User: This site mixes several kinds of chemistry in a small area. Arginines and acidic residues sit side by side on neighbouring strands, with uncharged polar side chains among them and an exposed phenylalanine close by. A binder has to find partners for those charges without setting like against like, and still cover the greasy patch. The target is a DUF4258 domain-containing protein, and the binder is a nanobody.

Target sequence: MSKVTYTEHLRLRLKVRKIPKEYPAKIYENPEQNFFDNAEQRRIAVKKLYYNKKMRNMMIVYDENDGFAEIVTIHPISDEKIVNRVISGRWIKNE

Starting nanobody, the first baseline: QVQLQESGGGLVQPGGSLRLSCSASGSTSSIQNMGWYRQALGKQRELVANILSDGTKLYIDSVKGRFTISRDNAKNMVYLQMNSLKPEDTAVYFCNAAVDAPGNPYRREQYWGQGTQVTVSS

Predicted starting complex, target first:
Amino acid sequence: MSKVTYTEHLRLRLKVRKIPKEYPAKIYENPEQNFFDNAEQRRIAVKKLYYNKKMRNMMIVYDENDGFAEIVTIHPISDEKIVNRVISGRWIKNE
Amino acid sequence: QVQLQESGGGLVQPGGSLRLSCSASGSTSSIQNMGWYRQALGKQRELVANILSDGTKLYIDSVKGRFTISRDNAKNMVYLQMNSLKPEDTAVYFCNAAVDAPGNPYRREQYWGQGTQVTVSS
């Protein structure tokens, strides 16, 4: 099983943006979509979760090495922006 | 700082093969991902293949089954074996390395070689 750690930056973002602490790990463990971001050179996972009064795509940015995952940040992302990032080639689907 | 030097480009006929090589020097222990991008005339630079720090290999759909990326950590080399080349593969191919950025916990710095021309003539 992969161990999951949160960066200091992620922990701060969770507090400031009032995002539930369990969300990044939940997205990592059971993602709905997976990508690689060519601009930031990190992995992306996306899952719809309740946030700010409605269900939203919540994305995480993370690395994975030798069964170890480090989650760097989290934020909501629209369906339109996901499509645009894939079409532009910035995000590569990871199947 | 990381320096990258490509080699192995050239002119080939459709269906031919080429092997690109990239030598990394400098602060190579800080490298996380290495990969190959290409830029055709009049187009934006695009990813071709990437090899991540955990050994995962990623390819764009148009090259899957034809191109193979590999990495020799002892020699600080990354390779791109290109088989069954097509005219649409004609481009300048760039070696890329992504390293962790000091003082920025989620941003990676990227370093680029000068590029090597691959031309597939029909």

How far can we trust the verdicts on each mutant?

Expert: They are computed, not measured: both the structures and the binding labels come from prediction, the labels from scoring the modelled interfaces. Whether any of these nanobodies really binds is unknown. Residue numbers simply count along each chain, so they don't follow an antibody numbering scheme.

User: Start with CDR1. N33 on the binder hydrogen-bonds through its side chain to target Q41, reaching both the backbone and the side chain there. Is the N33L mutant worth pursuing for binding?

Expert: No, it is predicted to bind far worse, so the baseline stays as it is. The model no longer places this mutant confidently on the target, so there are no new contacts to read. The likely reason is polarity: leucine is about as large as asparagine, but its side chain can't hydrogen-bond to Q41.

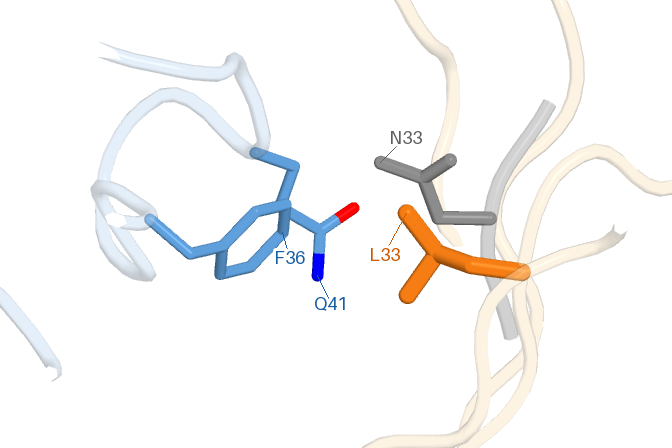
Close-up of N33L near target F36 and Q41, with the old side chain in gray, the new one in orange and the target's residues in blue. Each close-up shows one of several predicted models, with close polar atoms joined by dashes; the text goes by what most predictions agree on, which may be fewer bonds.

User: Now CDR3. Y106 lies against target H9, and its backbone hydrogen-bonds to R42. Quick question: does Y106E make the binder bind the target better?

Expert: Yes, predicted binding goes up, and Y106E joins the baseline. E106 keeps the backbone bond to R42 and the contact with H9. Its side chain now also hydrogen-bonds to H9 and T73 and forms a salt bridge with R13. Nearby, the binder's D100 pairs with R42, while R107 and R108 pick up contacts with E40. A negative charge facing the target's R13 probably suits this spot better than a neutral ring.

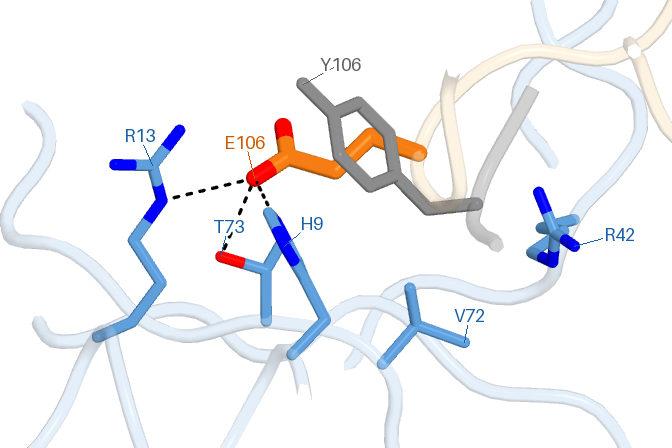
Close-up of Y106E beside target H9, R13, R42, V72 and T73.

User: Next is a double mutant in CDR2, D54L with L58F. D54 forms a salt bridge with target R43 but also sits near E64, which carries the same charge. L58 rests against F36. Give a verdict on the pair: tighter, looser, or same binding?

Expert: Tighter, by prediction, and both mutations are carried forward. L54 now lies against N65, giving up the salt bridge along with the awkward neighbour. F58 still covers F36 and reaches I92 and N94 as well. One side-chain hydrogen bond from N33 to Q41 disappears, though the one to Q41's backbone remains. The larger aromatic surface at 58 may help, but the two mutations arrive together, so neither can take the credit.

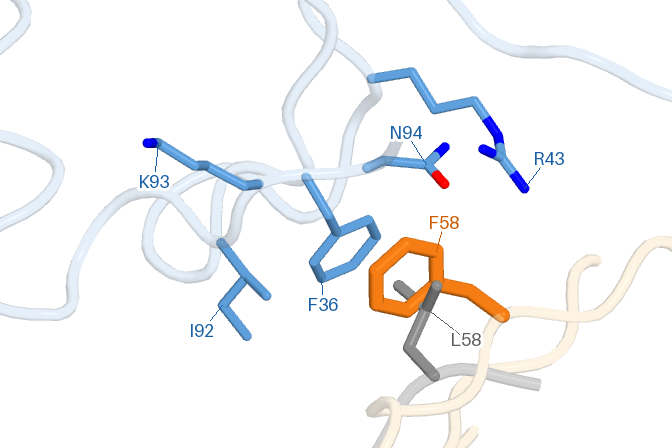
Close-up of L58F, with target F36, R43, I92, K93 and N94 drawn.

User: V99, in CDR3, has no steady contact with the target. Is the V99A mutant worth pursuing for binding?

Expert: Not for binding; the prediction is essentially unchanged, and the baseline keeps V99. A99 doesn't touch the target steadily either. Around it, the salt bridge from D100 to R42 drops out while N96 gains a hydrogen bond to Q41. Trimming a side chain that wasn't in contact would be expected to matter little.

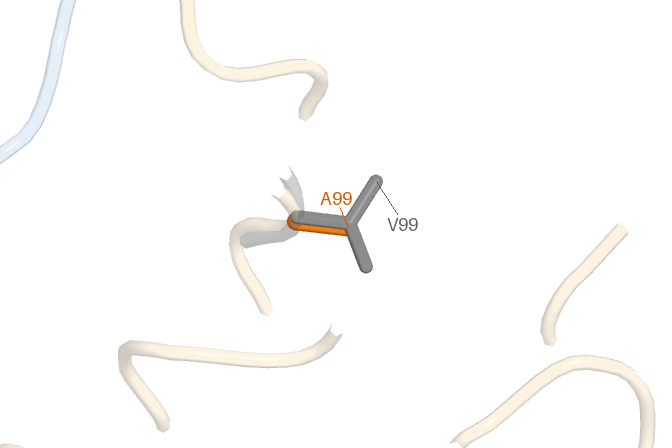
Close-up of V99A, where no target residue is near enough to be drawn.

User: Back to position 106. E106 hydrogen-bonds to H9 and T73, lies against both, and pairs with R13. Aspartate has the same charge on a side chain one carbon shorter. Quick question: does E106D make the binder bind the target better?

Expert: No, it is predicted to bind worse, and E106 stays in the baseline. D106 keeps H9 and the salt bridge with R13 but loses T73 altogether. The charge is right, so the shorter reach is the likely weakness.

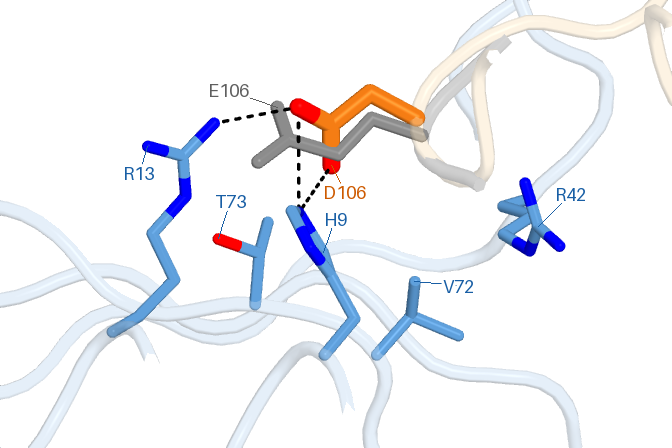
Close-up of E106D with target H9, R13, R42, V72 and T73.

User: And if the charge at that position is reversed? Give a verdict on E106R, which replaces the same H9, T73 and R13 contacts: tighter, looser, or same binding?

Expert: Looser, according to the prediction, so the baseline is unchanged. R106 isn't short of contacts. It forms a salt bridge with E40, hydrogen-bonds to H75, lies against V61 and T73, and its backbone bonds to R42. But it loses H9 and R13 and comes near R90, another positive charge, while R107 and R108 give up their contacts with E40. A positive side chain probably fits poorly where the target offers arginines.

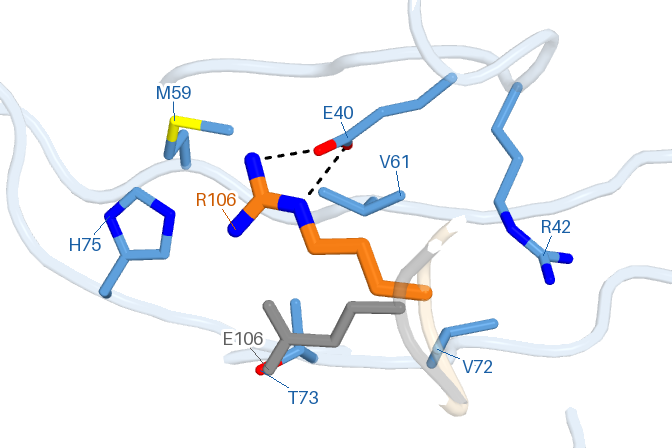
Close-up of E106R among target E40, R42, M59, V61, V72, T73 and H75.

User: In CDR2, T56 lies against target E64, and its side chain hydrogen-bonds to the backbone of E64 and D66. Is the T56G mutant, which removes that side chain, worth pursuing for binding?

Expert: Yes, it is predicted to bind better, and G56 enters the baseline. The threonine contacts go, and in their place the glycine's own backbone hydrogen-bonds to N65. L52 also comes to rest against D63. With no side chain in the way, the loop may be freer to make that backbone bond.

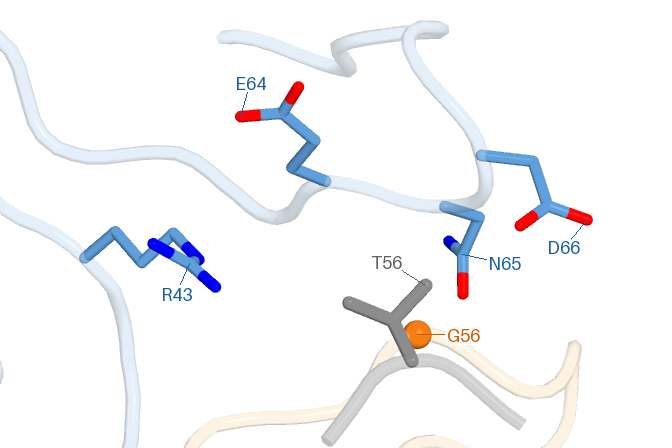
Close-up of T56G next to target R43, E64, N65 and D66.

User: Return to N33, which in the current baseline hydrogen-bonds to the backbone of Q41. Tyrosine is much bigger than asparagine, but it does carry a hydroxyl. Quick question: does N33Y make the binder bind the target better?

Expert: No, predicted binding is far worse, and the baseline keeps N33. Y33 lies against Q41 but makes no hydrogen bond to it, while L54 gains a backbone bond to N65 that doesn't rescue the mutant. The ring is probably too bulky for a spot where a small polar side chain made the bond.

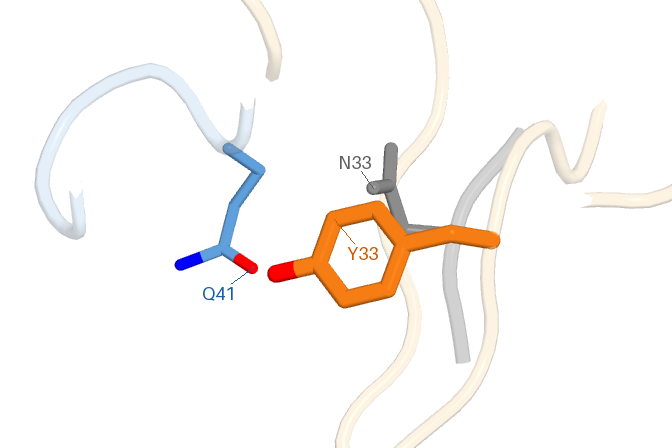
Close-up of N33Y against target Q41.

User: P105, in CDR3, rests against target H9 and hydrogen-bonds to R42 through its backbone. Give a verdict on P105S: tighter, looser, or same binding?

Expert: Same, as far as the prediction can tell, so P105 stays in the baseline. S105 keeps the backbone bond to R42 and the contact with H9, and adds a side-chain hydrogen bond to H9. N33 also settles against Q41. The old contacts survive the swap, which fits the flat result, and the extra bond brings no visible gain.

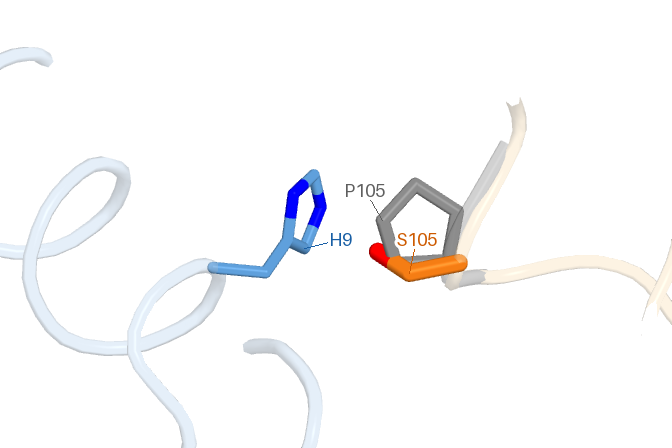
Close-up of P105S beside target H9.

User: Q110 sits near the end of CDR3. Its side chain hydrogen-bonds to the backbone of N38 and A39 and to the side chain of Q41, which it also lies against. Is the Q110D mutant worth pursuing for binding?

Expert: No, it is predicted to bind far worse, and the baseline holds on to Q110. The model finds no placement it is sure of, so the new contacts can't be described. Aspartate is shorter than glutamine and negatively charged, so it is probably a poor replacement for a neutral side chain that reaches several partners at once.

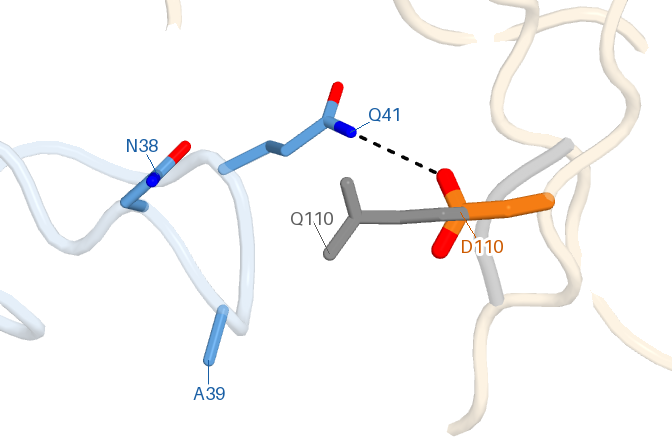
Close-up of Q110D with target N38, A39 and Q41.

User: Position 56 again. G56 now hydrogen-bonds to N65 through its backbone, and acidic E64 is close by. Quick question: does G56K make the binder bind the target better?

Expert: No, the prediction is worse binding, and G56 remains in the baseline. K56 does lie against E64, but it also sits near R43, which has the same charge. The backbone bond to N65 is lost, and so is L52's contact with D63. A long, charged side chain seems to cost more here than its contact with E64 returns.

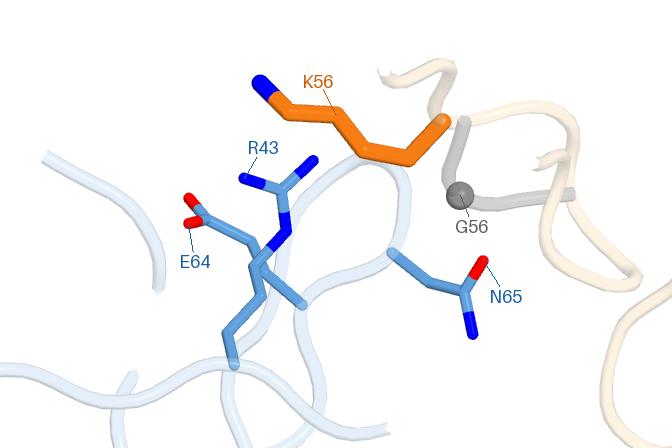
Close-up of G56K near target R43, E64 and N65.

User: Then take the smallest possible step from the same glycine and its backbone bond to N65. Give a verdict on G56A: tighter, looser, or same binding?

Expert: Looser, again by prediction, so the baseline doesn't move. A56 touches N65 but no longer makes the backbone hydrogen bond, and a new contact between R108 and E40 doesn't make up for it. Threonine, lysine and alanine all lack that bond and all rank below glycine, so even a methyl group may be enough to disturb it.

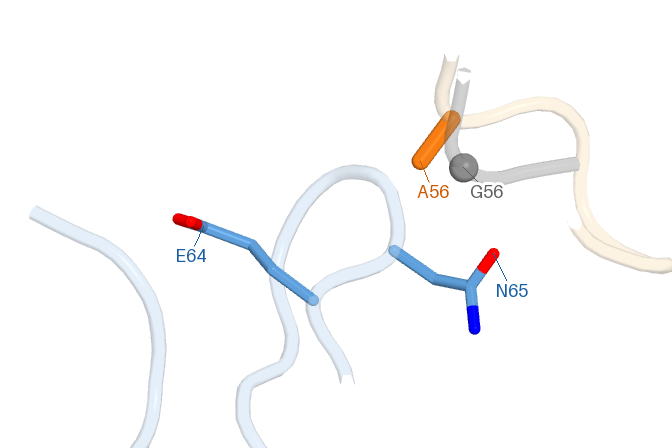
Close-up of G56A with target E64 and N65.

User: R107, in CDR3, lies against target E40 and forms a salt bridge with it. Methionine is long too, but uncharged. Is the R107M mutant worth pursuing for binding?

Expert: Not for binding; it is predicted to be about the same, and R107 stays in the baseline. M107 still rests against E40, only without the salt bridge. That charge pair seems to add little, perhaps because the contact itself survives without it.

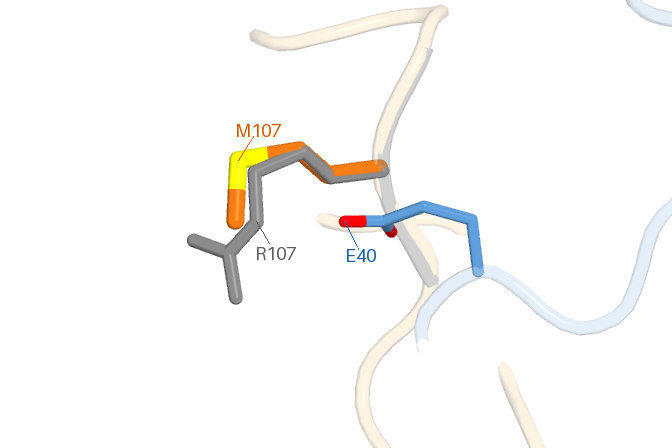
Close-up of R107M against target E40.

User: K57, in CDR2, meets the target only through a backbone hydrogen bond to R43. Quick question: does K57Q make the binder bind the target better?

Expert: No, predicted binding stays about the same, and the baseline keeps K57. Q57 makes the identical backbone bond to R43. Since the side chain has no listed contact before or after, changing it would be expected to do little.

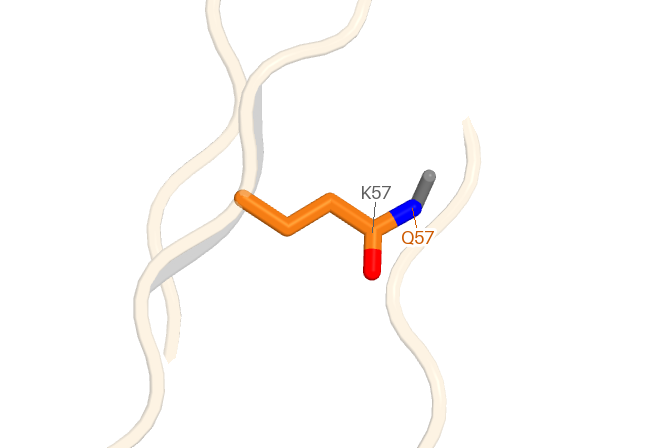
Close-up of K57Q, with no target residue near enough to be drawn.

User: Tryptophan is a far bigger change at that position, starting from the same backbone bond to R43. Give a verdict on K57W: tighter, looser, or same binding?

Expert: Same, by prediction, and the baseline is untouched. The backbone bond to R43 holds once more, and N33 comes to lie against Q41. The large ring finds no steady partner on the target, which suggests that the side chain at 57 points away from the interface.

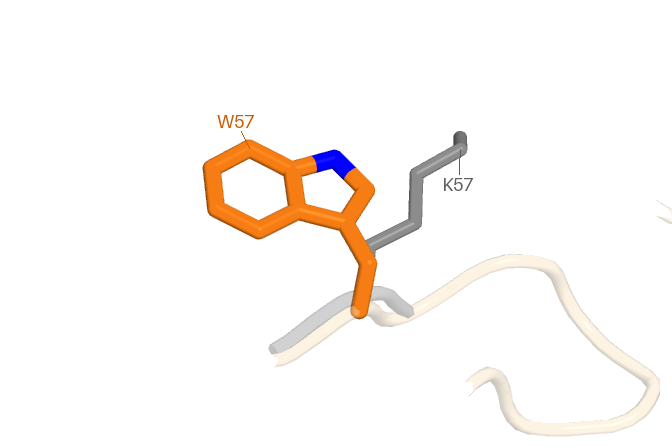
Close-up of K57W, again with no target residue near enough to be drawn.

User: Now another double mutant, L52K with E106Q. L52 lies against target D63 and N65, while E106 has its hydrogen bonds to H9 and T73 and its salt bridge with R13. Is the pair worth pursuing for binding?

Expert: No, it is predicted to bind far worse, and neither mutation is kept. K52 does gain a salt bridge with D63, but it leaves N65. Q106 still touches H9 and makes a backbone bond to R42, yet it loses T73 and the salt bridge with R13. G56's backbone bond to N65 disappears too. Losing the negative charge opposite R13 probably hurts, but the share due to each mutation can't be separated.

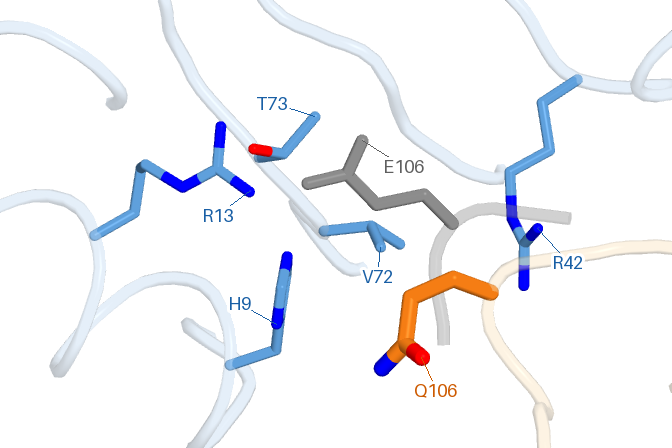
Close-up of E106Q with target H9, R13, R42, V72 and T73.

User: R108, in CDR3, forms a salt bridge with target D63. Its side chain hydrogen-bonds to the backbone of Q41, its own backbone bonds to E40, and it lies against R42 despite the matching charge. Quick question: does R108N make the binder bind the target better?

Expert: No, the prediction is far worse binding, and R108 stays. The model can't settle on a pose for this mutant, so there are no replacement contacts to compare. Asparagine is shorter and has no positive charge to offer D63, which is the likeliest reason.

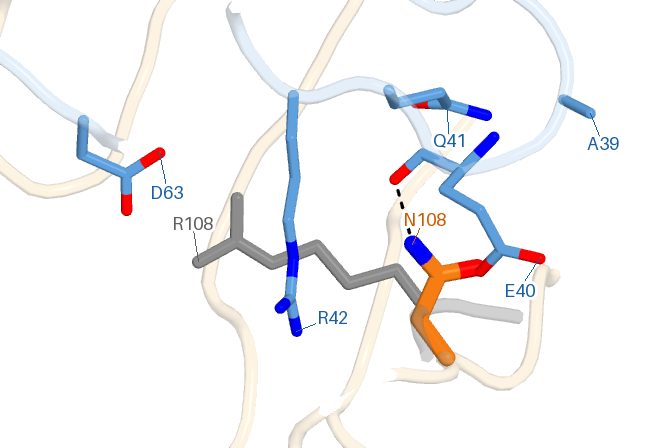
Close-up of R108N with target A39, E40, Q41, R42 and D63.

User: So which design comes out on top?

Expert: The baseline as it stood after T56G. It carries Y106E, D54L, L58F and T56G, and is predicted to bind far better than the starting nanobody, with a confidently modelled interface.

Final sequence: QVQLQESGGGLVQPGGSLRLSCSASGSTSSIQNMGWYRQALGKQRELVANILSLGGKFYIDSVKGRFTISRDNAKNMVYLQMNSLKPEDTAVYFCNAAVDAPGNPERREQYWGQGTQVTVSS

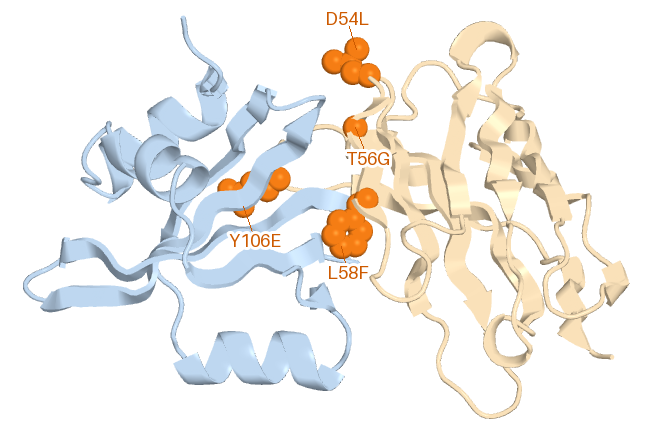
The whole final complex, with the target in pale blue, the binder in pale orange and the side chains that differ from the start as orange spheres.

User: What does this target want from a binder, then?

Expert: The predictions favor a few well-matched side chains over sheer numbers of contacts. In CDR3, position 106 wants a negative side chain with glutamate's reach, facing R13, H9 and T73. Aspartate falls short and arginine brings the wrong charge. Position 108 wants arginine for D63 and the backbone of Q41, at least when the alternative is asparagine. Position 110 wants a neutral, polar glutamine for N38, A39 and Q41, not aspartate.

In CDR1, position 33 wants a small polar side chain that can bond to Q41's backbone; neither greasy leucine nor bulky tyrosine serves. In CDR2, position 56 wants glycine, whose backbone reaches N65, and each of the three larger residues ranks lower. Leucine at 54 and phenylalanine at 58 are favored as a pair, covering N65 and the greasy patch around F36, but their separate worth is unknown. Leucine at 52 looks worth keeping, though lysine there was tried only alongside E106Q.

Other positions are more forgiving. The changes tried at 57, 99, 105 and 107 barely alter the prediction, so they offer room for other needs. What to avoid is a positive charge near R13 and R90, bulk at 33 or 56, and the assumption that a new salt bridge must help: E106R and the L52K pair each gain one and still rank lower.